The target is an archaeal SRPBCC family protein, or possibly one domain of it: MLHHELVENIYMLNMDRRTMKWENSLMAFEEDIKSRSWLDWIKAHTSGFKPLHRYEGVLELNEEELIFDGRDVKENEKFKLKIPLRNITDVHYGFDEVFKGREERAWPWNKPLRIKYQSGEGERTIYLFAHFHHKSGIRTSDNEELYEKLKEMYPE

The starting binder is an 88-residue helical miniprotein: SEEEEAIEEFEEALEAELEDFERELEQAESDEEIEEAGDRLLDKIADFFAEARRGASAETVRRMQAIMRRALRRMLRLIERERARRSQ

Modelled complex:
Amino acid sequence: MLHHELVENIYMLNMDRRTMKWENSLMAFEEDIKSRSWLDWIKAHTSGFKPLHRYEGVLELNEEELIFDGRDVKENEKFKLKIPLRNITDVHYGFDEVFKGREERAWPWNKPLRIKYQSGEGERTIYLFAHFHHKSGIRTSDNEELYEKLKEMYPE
Amino acid sequence: SEEEEAIEEFEEALEAELEDFERELEQAESDEEIEEAGDRLLDKIADFFAEARRGASAETVRRMQAIMRRALRRMLRLIERERARRSQ
């Protein structure tokens, strides 16, 4: 009676899905960076040399979405952002006209990852540091790994 | 060693700039002057670090970052003290 050849095919497709997670990730919207005061800059850098001062959490990538789940450290509130991969219009690994200055001069090896995507409210831009941490006391991230994975899923 | 001398020179440069900054804060007559002094100091700290870290070992960079973090914390304390004084 019940044969599940279609169900088994769907099950096998789902078993091929993989989820990658980066704990201790940092995120900010473009406008957060443009409006950042030098006091915000100092506070972020005295609390661990953090290049971004707004959102901290877990970054997740699966076959369909990029998900940031964490908190707004400025307002002390929960925060979650889901970006369907099909909505991503640009991925850039490096400094740019918005994220530069002191960060680029002081820590040129610790490059941000910039993502542009279409939302219901128009195009949005975010900056990420996947798994921000200190390796032998030197600030770093897994941004290059994330970039390479996004390029595999979204070849240009 | 050459790297130990570079670290000492970096620390001395930051200390001198913080002393100048403290004097600038004491002479500031507006919040705008305080903000301008802070921006100048941050640019100098970043430039000193960028120069000092060139060609330096990872251990030396780590030690310079520790020095810079202390300088930033002192900068915050100086600003808080000046703002408390002005709000009297």
């Amino acid at each position: 009676m019940l044969h599940h050849e279609l169900v088994e095919n769907i099950y096998m497709l789902n078993m091929d899905r993989r989820t990658m997670k980066w704990e201790n990730s940092l995120m900010a919207f473009e406008e957060d960076i443009k409006s950042r005061s030098w006091l915000d800059w100092i506070k972020a850098h005295t609390s661990g040399f953090k290049p971004l001062h707004r959102y901290e959490g877990v970054l997740e990538l699966n076959e369909e979405e990029l998900i940031f789940d964490g908190r707004d450290v400025k307002e002390n509130e929960k925060f979650k952002l889901k970006i369907p991969l099909r909505n991503i219009t640009d991925v850039h690994y490096g400094f740019d006209e918005v994220f530069k200055g002191r960060e680029e001069r002081a820590w040129p090896w610790n490059k941000p990852l910039r993502i542009k995507y279409q939302s219901g409210e128009g195009e949005r831009t975010i900056y990420l540091f996947a798994h921000f941490h200190h390796k032998s006391g030197i600030r770093t991230s897994d941004n290059e790994e994330l970039y390479e994975k996004l390029k595999e899923m979204y070849p240009e | 060693s050459e790297e130990e001398e570079a670290i000492e020179e970096f620390e001395e440069a930051l200390e001198a700039e913080l002393e100048d900054f403290e004097r600038e804060l004491e002479q500031a007559e507006s919040d705008e002057e305080i903000e301008e002094a802070g921006d100048r100091l941050l640019d100098k700290i970043a430039d000193f670090f960028a120069e000092a870290r060139r060609g330096a070992s990872a251990e030396t960079v780590r030690r310079m970052q520790a020095i810079m973090r202390r300088a930033l914390r002192r900068m915050l304390r100086l600003i808080e003290r000046e703002r408390a004084r002005r709000s009297q």

The site on the target has two main parts. One is a largely hydrophobic helical face carrying W38, L39, W41, I42, H45 and T46, followed by a loop with F49. The other runs from the positively charged R102 and R105 through A106, W107, P108 and W109, with S136, G137 and I138 nearby. The binder covers this surface with its second and third helices.

Every structure and binding effect described here is computed, and none has been measured. Each design is made from, and compared with, the best one so far, which we call the parent sequence.

How does E35R affect the predicted favourability of binding?

Result: It goes down. The binder's E35, on the second helix, rests against the target's W38. With arginine there, the complex cannot be modelled confidently, so the new contacts are unknown. Reversing the charge near a site that already holds arginines may be part of the cost.

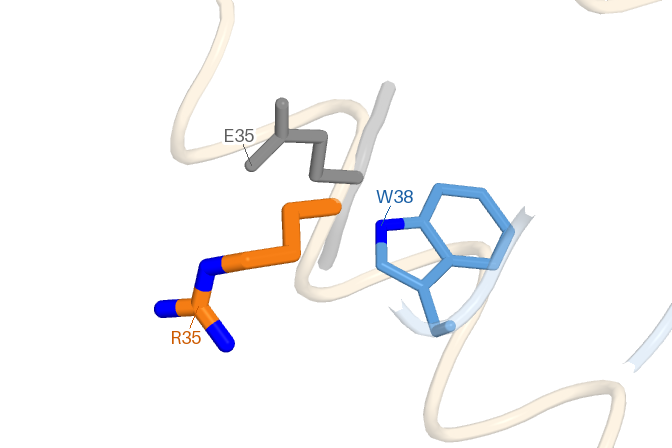
E35R beside the target's W38, with the old side chain in gray, the new one in orange and target residues in blue. The close-ups each come from a single predicted structure, whose polar contacts are dashed; the text counts only contacts that most of the models share.

How does L42W compare with the parent sequence in predicted affinity?

Result: It falls far short. The binder's L42 sits in the middle of the interface, touching the target's W38, W41, I42 and R102. The variant has no reliable placement, and the likely reason is that an indole ring is too large for a space so closely surrounded.

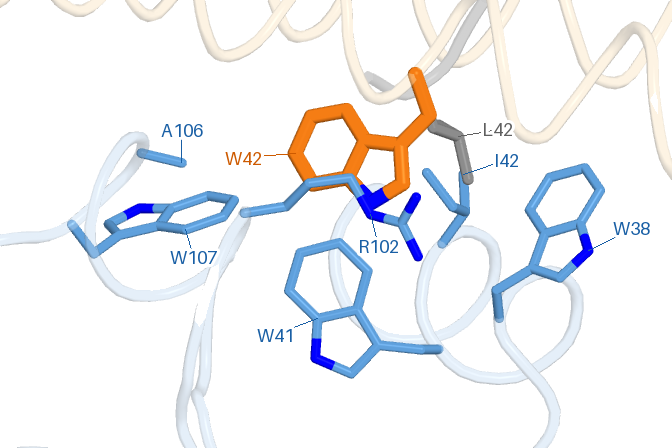
L42W among the target's W38, W41, I42 and R102.

Is F49V something we would regret ordering, going by the prediction?

Result: Probably; modelled binding gets much worse. The binder's F49, on the second helix, lies against the target's A106 and W107. Valine is also hydrophobic, but presumably lacks the reach and flat face to cover them. No trustworthy complex emerges.

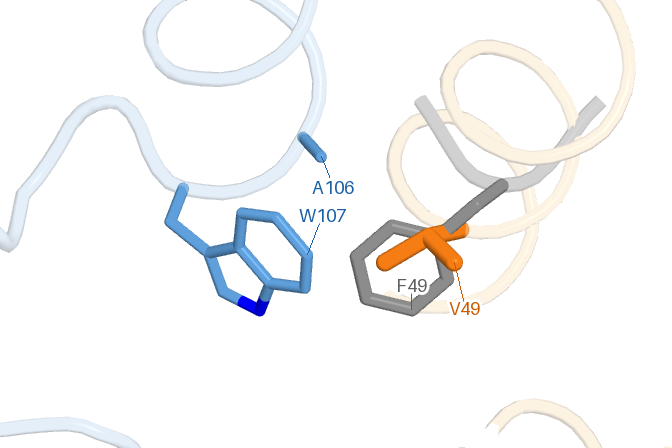
F49V next to the target's A106 and W107.

What does M68Y do to the computed favourability of binding?

Result: It lowers it. The binder's M68, on the third helix, contacts the target's F49 and W107. Methionine can bend to fit between aromatic rings, whereas a rigid tyrosine may not, though the variant's position is too uncertain to confirm this.

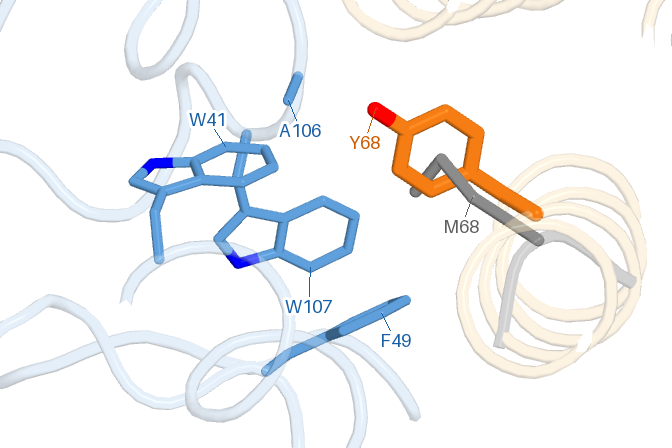
M68Y with the target's W41, F49, A106 and W107.

How does the predicted affinity of F49Q compare with that of the parent sequence?

Result: It is far lower, again without a dependable model of the complex. Glutamine reaches further than valine, but offers the target's A106 and W107 a polar amide. The two designs together suggest that this binder position needs a large nonpolar surface.

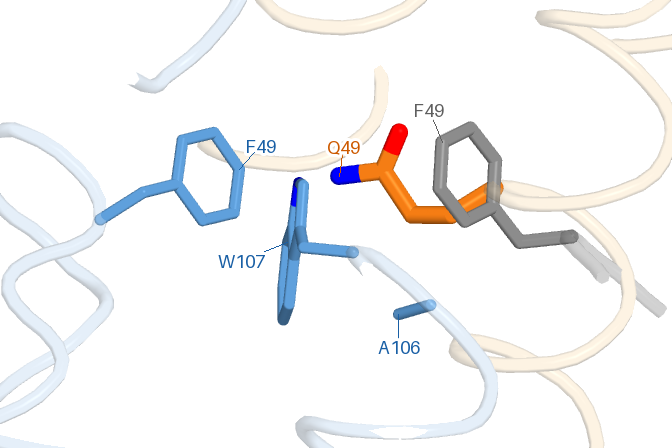
F49Q near the target's F49, A106 and W107.

Would we regret ordering D43E, V61M, L72V and R73D together?

Result: Probably; predicted binding gets worse. In the parent sequence, D43 forms salt bridges with the target's R102 and R105, and V61 touches its I138. The binder's L72 meets the target's W41, I42 and T46, and R73 also leans on T46. Shortening the leucine could leave a gap, but with four substitutions and no clear binding arrangement, none can be singled out.

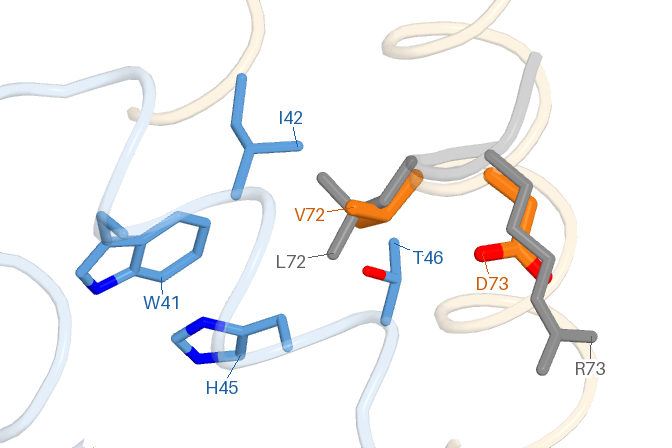
L72V and R73D facing the target's W41, I42, H45 and T46.

How is the modelled favourability of binding affected by M75V?

Result: It goes up. On the third helix, the binder's V75 keeps the contacts that methionine makes with the target's W38 and I42, and F21 from the binder's first helix now reaches W38 too. The compact valine seems to let the helices close around that tryptophan. This design becomes the parent sequence.

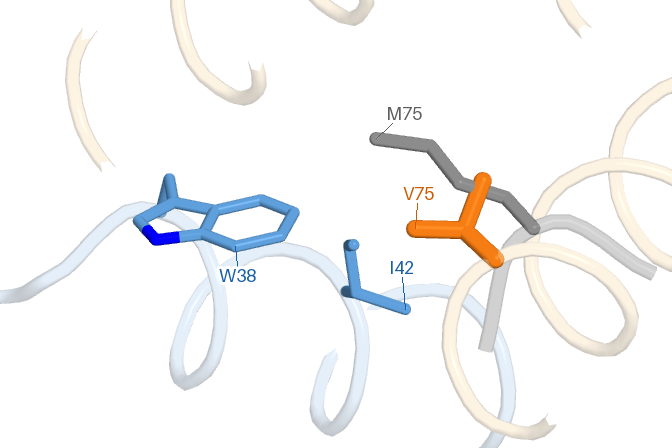
M75V against the target's W38 and I42.

How does a design with R53L, V61L, R62T and R83L compare in predicted affinity?

Result: It falls well below the parent sequence, and cannot be placed with confidence. The binder's R53 hydrogen bonds to the backbone of the target's R105 and A106 and lies along P108 and W109. The binder's V61 and R62 touch the target's I138 and G137 respectively, while R83 only grazes its L39. A leucine side chain cannot make the hydrogen bonds of R53, which is one plausible cause among several.

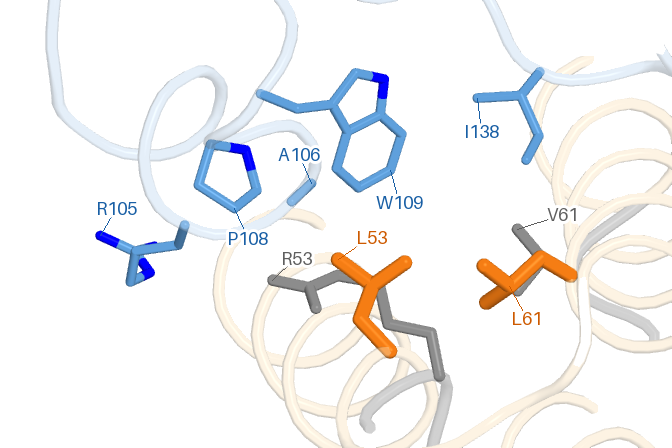
R53L and V61L with the target's R105, A106, P108, W109 and I138.

Is the combination of D43G, F49Y, R53W and L76A an order we would regret?

Result: Probably; computed binding is much weaker. Glycine gives up the charge that binder D43 presents to the target's arginines and tends to loosen a helix. Tyrosine adds a hydroxyl near the target's A106 and W107, tryptophan replaces the hydrogen-bonding tip of binder R53, and alanine shortens the side chain that meets target I42. The complex is too uncertain to show which matters most.

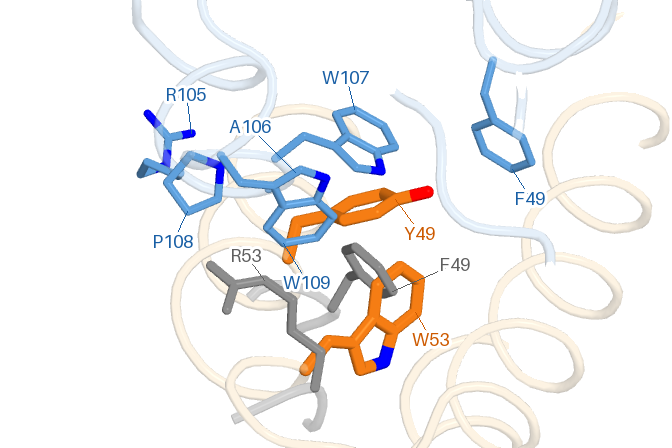
R53W and F49Y, with the variant laid onto the earlier design's pose, near the target's F49 and R105 to W109.

What happens to the predicted favourability of binding with L42Y, A50R, L72F and V75H?

Result: It drops sharply, leaving no reliable pose. Three aliphatic binder residues facing the hydrophobic target helix all become rings, while A50, which only brushes the target's R105 and A106, gains a long, positive side chain. Crowding would agree with the L42W design, and charge repulsion may add to it, but the effects cannot be separated.

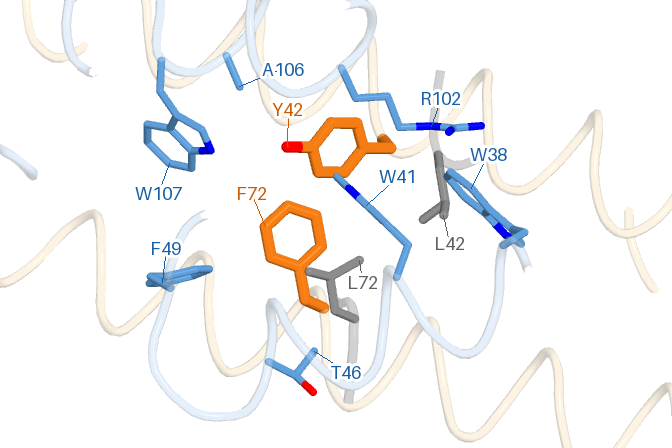
L42Y and L72F among the target's W38, W41, T46, F49, R102, A106 and W107.

How does I34F compare with the parent sequence in modelled affinity?

Result: It matches it closely. The binder's I34, on the second helix, hardly reaches the target's W38, whereas phenylalanine contacts both W38 and L39. The binder's E35 also gains a hydrogen bond to W38, but V75 loses its contact with that ring. The gains and the loss appear to cancel, and the parent sequence stays.

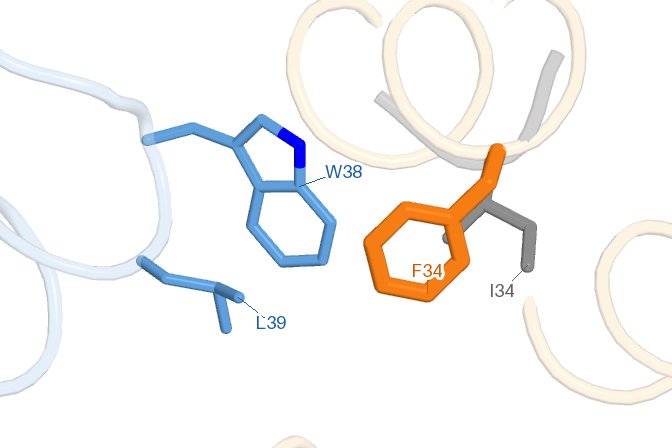
I34F beside the target's W38 and L39.

Would we regret ordering V75A?

Result: Probably; predicted binding gets much worse. The binder's valine contacts the target's W38 and I42, while alanine only skims I42. Since valine also beats methionine, the position seems to need an intermediate size, compact but large enough to fill the space.

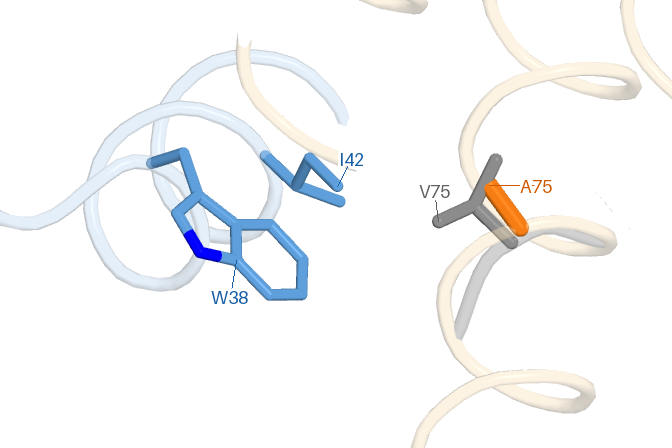
V75A facing the target's W38 and I42.

How does R53Y affect the computed favourability of binding?

Result: It goes down a long way. Tyrosine hydrogen bonds to the target's W107 and touches W107, W109 and I138, but gives up the arginine's bonds to the backbone of R105 and A106. Elsewhere, binder F49 gains contact with target F49, and binder L72 with target H45. Meanwhile the binder's V61 loses target I138, and its Q65 and M68 lose their hold on target W107. The new contacts apparently cannot replace the backbone anchor, which is also altered in the earlier designs with leucine or tryptophan here.

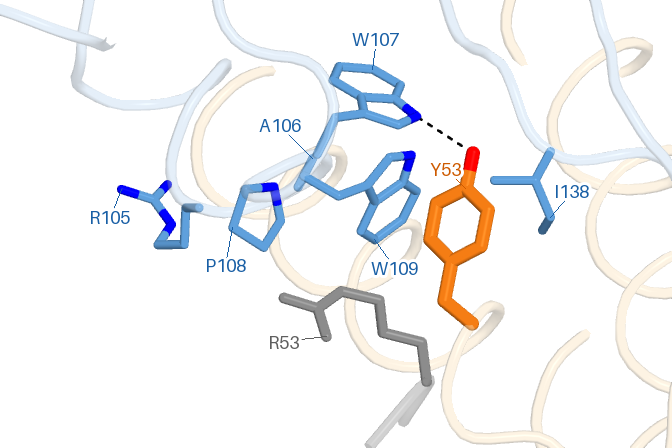
R53Y with the target's R105, A106, W107, P108, W109 and I138.

How does D39N compare with the parent sequence in predicted affinity?

Result: It outperforms it. The binder's D39, on the second helix, makes a salt bridge and a backbone hydrogen bond with the target's R102, and asparagine makes a neutral hydrogen bond to the same residue. The contacts alone do not explain the gain. Perhaps binder D43 already balances that arginine, and an amide costs less to strip of water. D39N is carried forward.

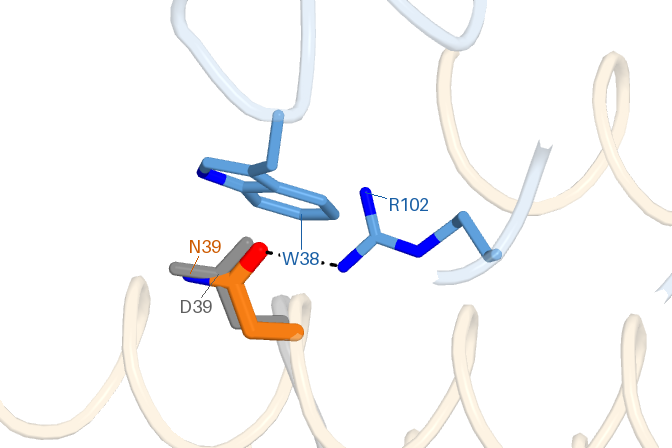
D39N near the target's W38 and R102.

Would we regret ordering D47S, Q65M, L78M and E80K together?

Result: No, predicted binding improves. The binder's S47 hydrogen bonds to the target's R105 in place of a salt bridge. Its M65 keeps the contact with target F49 but drops glutamine's hydrogen bonds to W107 and the G137 backbone, and binder M68 also loses touch with W107. Binder positions 78 and 80 make no steady target contact before or after. Methionine may suit the aromatic surroundings better than glutamine, but no substitution can be credited alone. All four join the parent sequence.

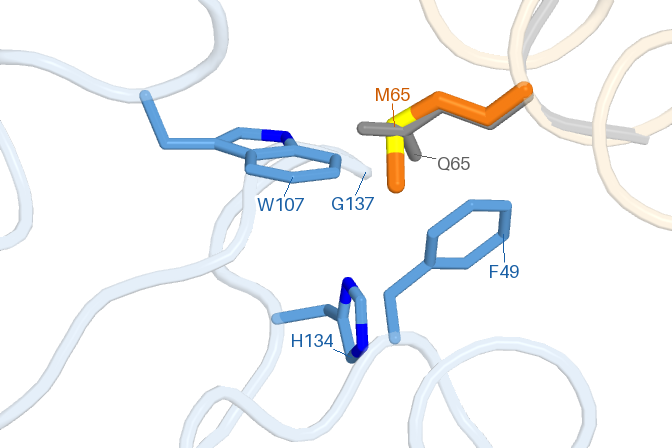
Q65M with the target's F49, W107, H134 and G137.

How is the predicted favourability of binding affected by E35I?

Result: It falls steeply. The binder's glutamate lies against the target's W38, which isoleucine scarcely touches despite being more hydrophobic. As arginine also does worse here, both the shape and the negative charge of glutamate may matter.

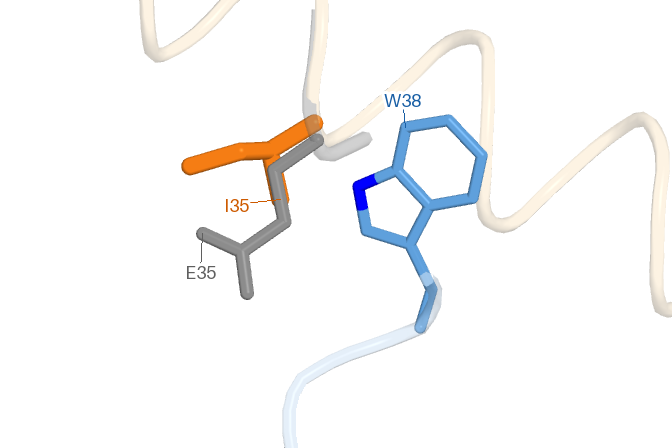
E35I beside the target's W38.

The best design overall carries D39N, D47S, Q65M, M75V, L78M and E80K. It has a confidently modelled interface and is predicted to bind far better than the starting binder.

Its sequence is: SEEEEAIEEFEEALEAELEDFERELEQAESDEEIEEAGNRLLDKIASFFAEARRGASAETVRRMMAIMRRALRRVLRMIKRERARRSQ

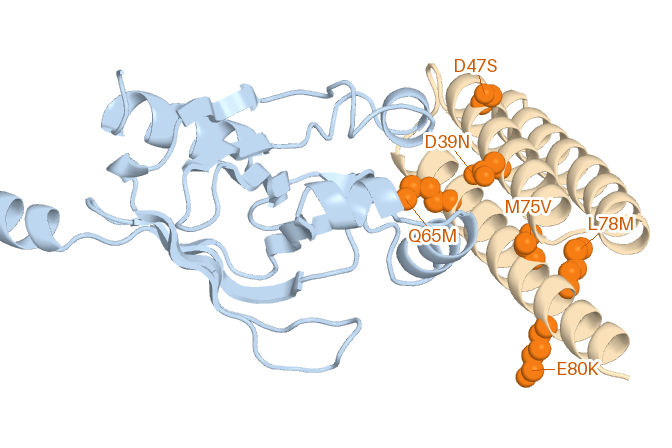
The whole final complex, with the target in pale blue, the binder in pale orange and side chains that differ from the start as orange spheres.

Against the target's W38, W41, I42 and T46, the predictions favor a closely fitted aliphatic surface: leucine at binder positions 42, 72 and 76, valine at 75 and isoleucine at 79, with the binder's F21 and E35 also meeting W38. Across the site, they favor phenylalanine at binder position 49 against the target's A106 and W107, and arginine at 53 to hold the backbone of R105 and A106. Methionines at binder positions 65 and 68 cover the target's F49.

For the target's R102 and R105, the favored arrangement is the binder's charged D43 flanked by neutral hydrogen-bonding partners, N39 and S47, though serine is tested only alongside other substitutions. The predictions argue against bulky rings at binder positions 42 and 68, valine or glutamine at 49, alanine at 75, tyrosine at 53, and arginine or isoleucine at 35.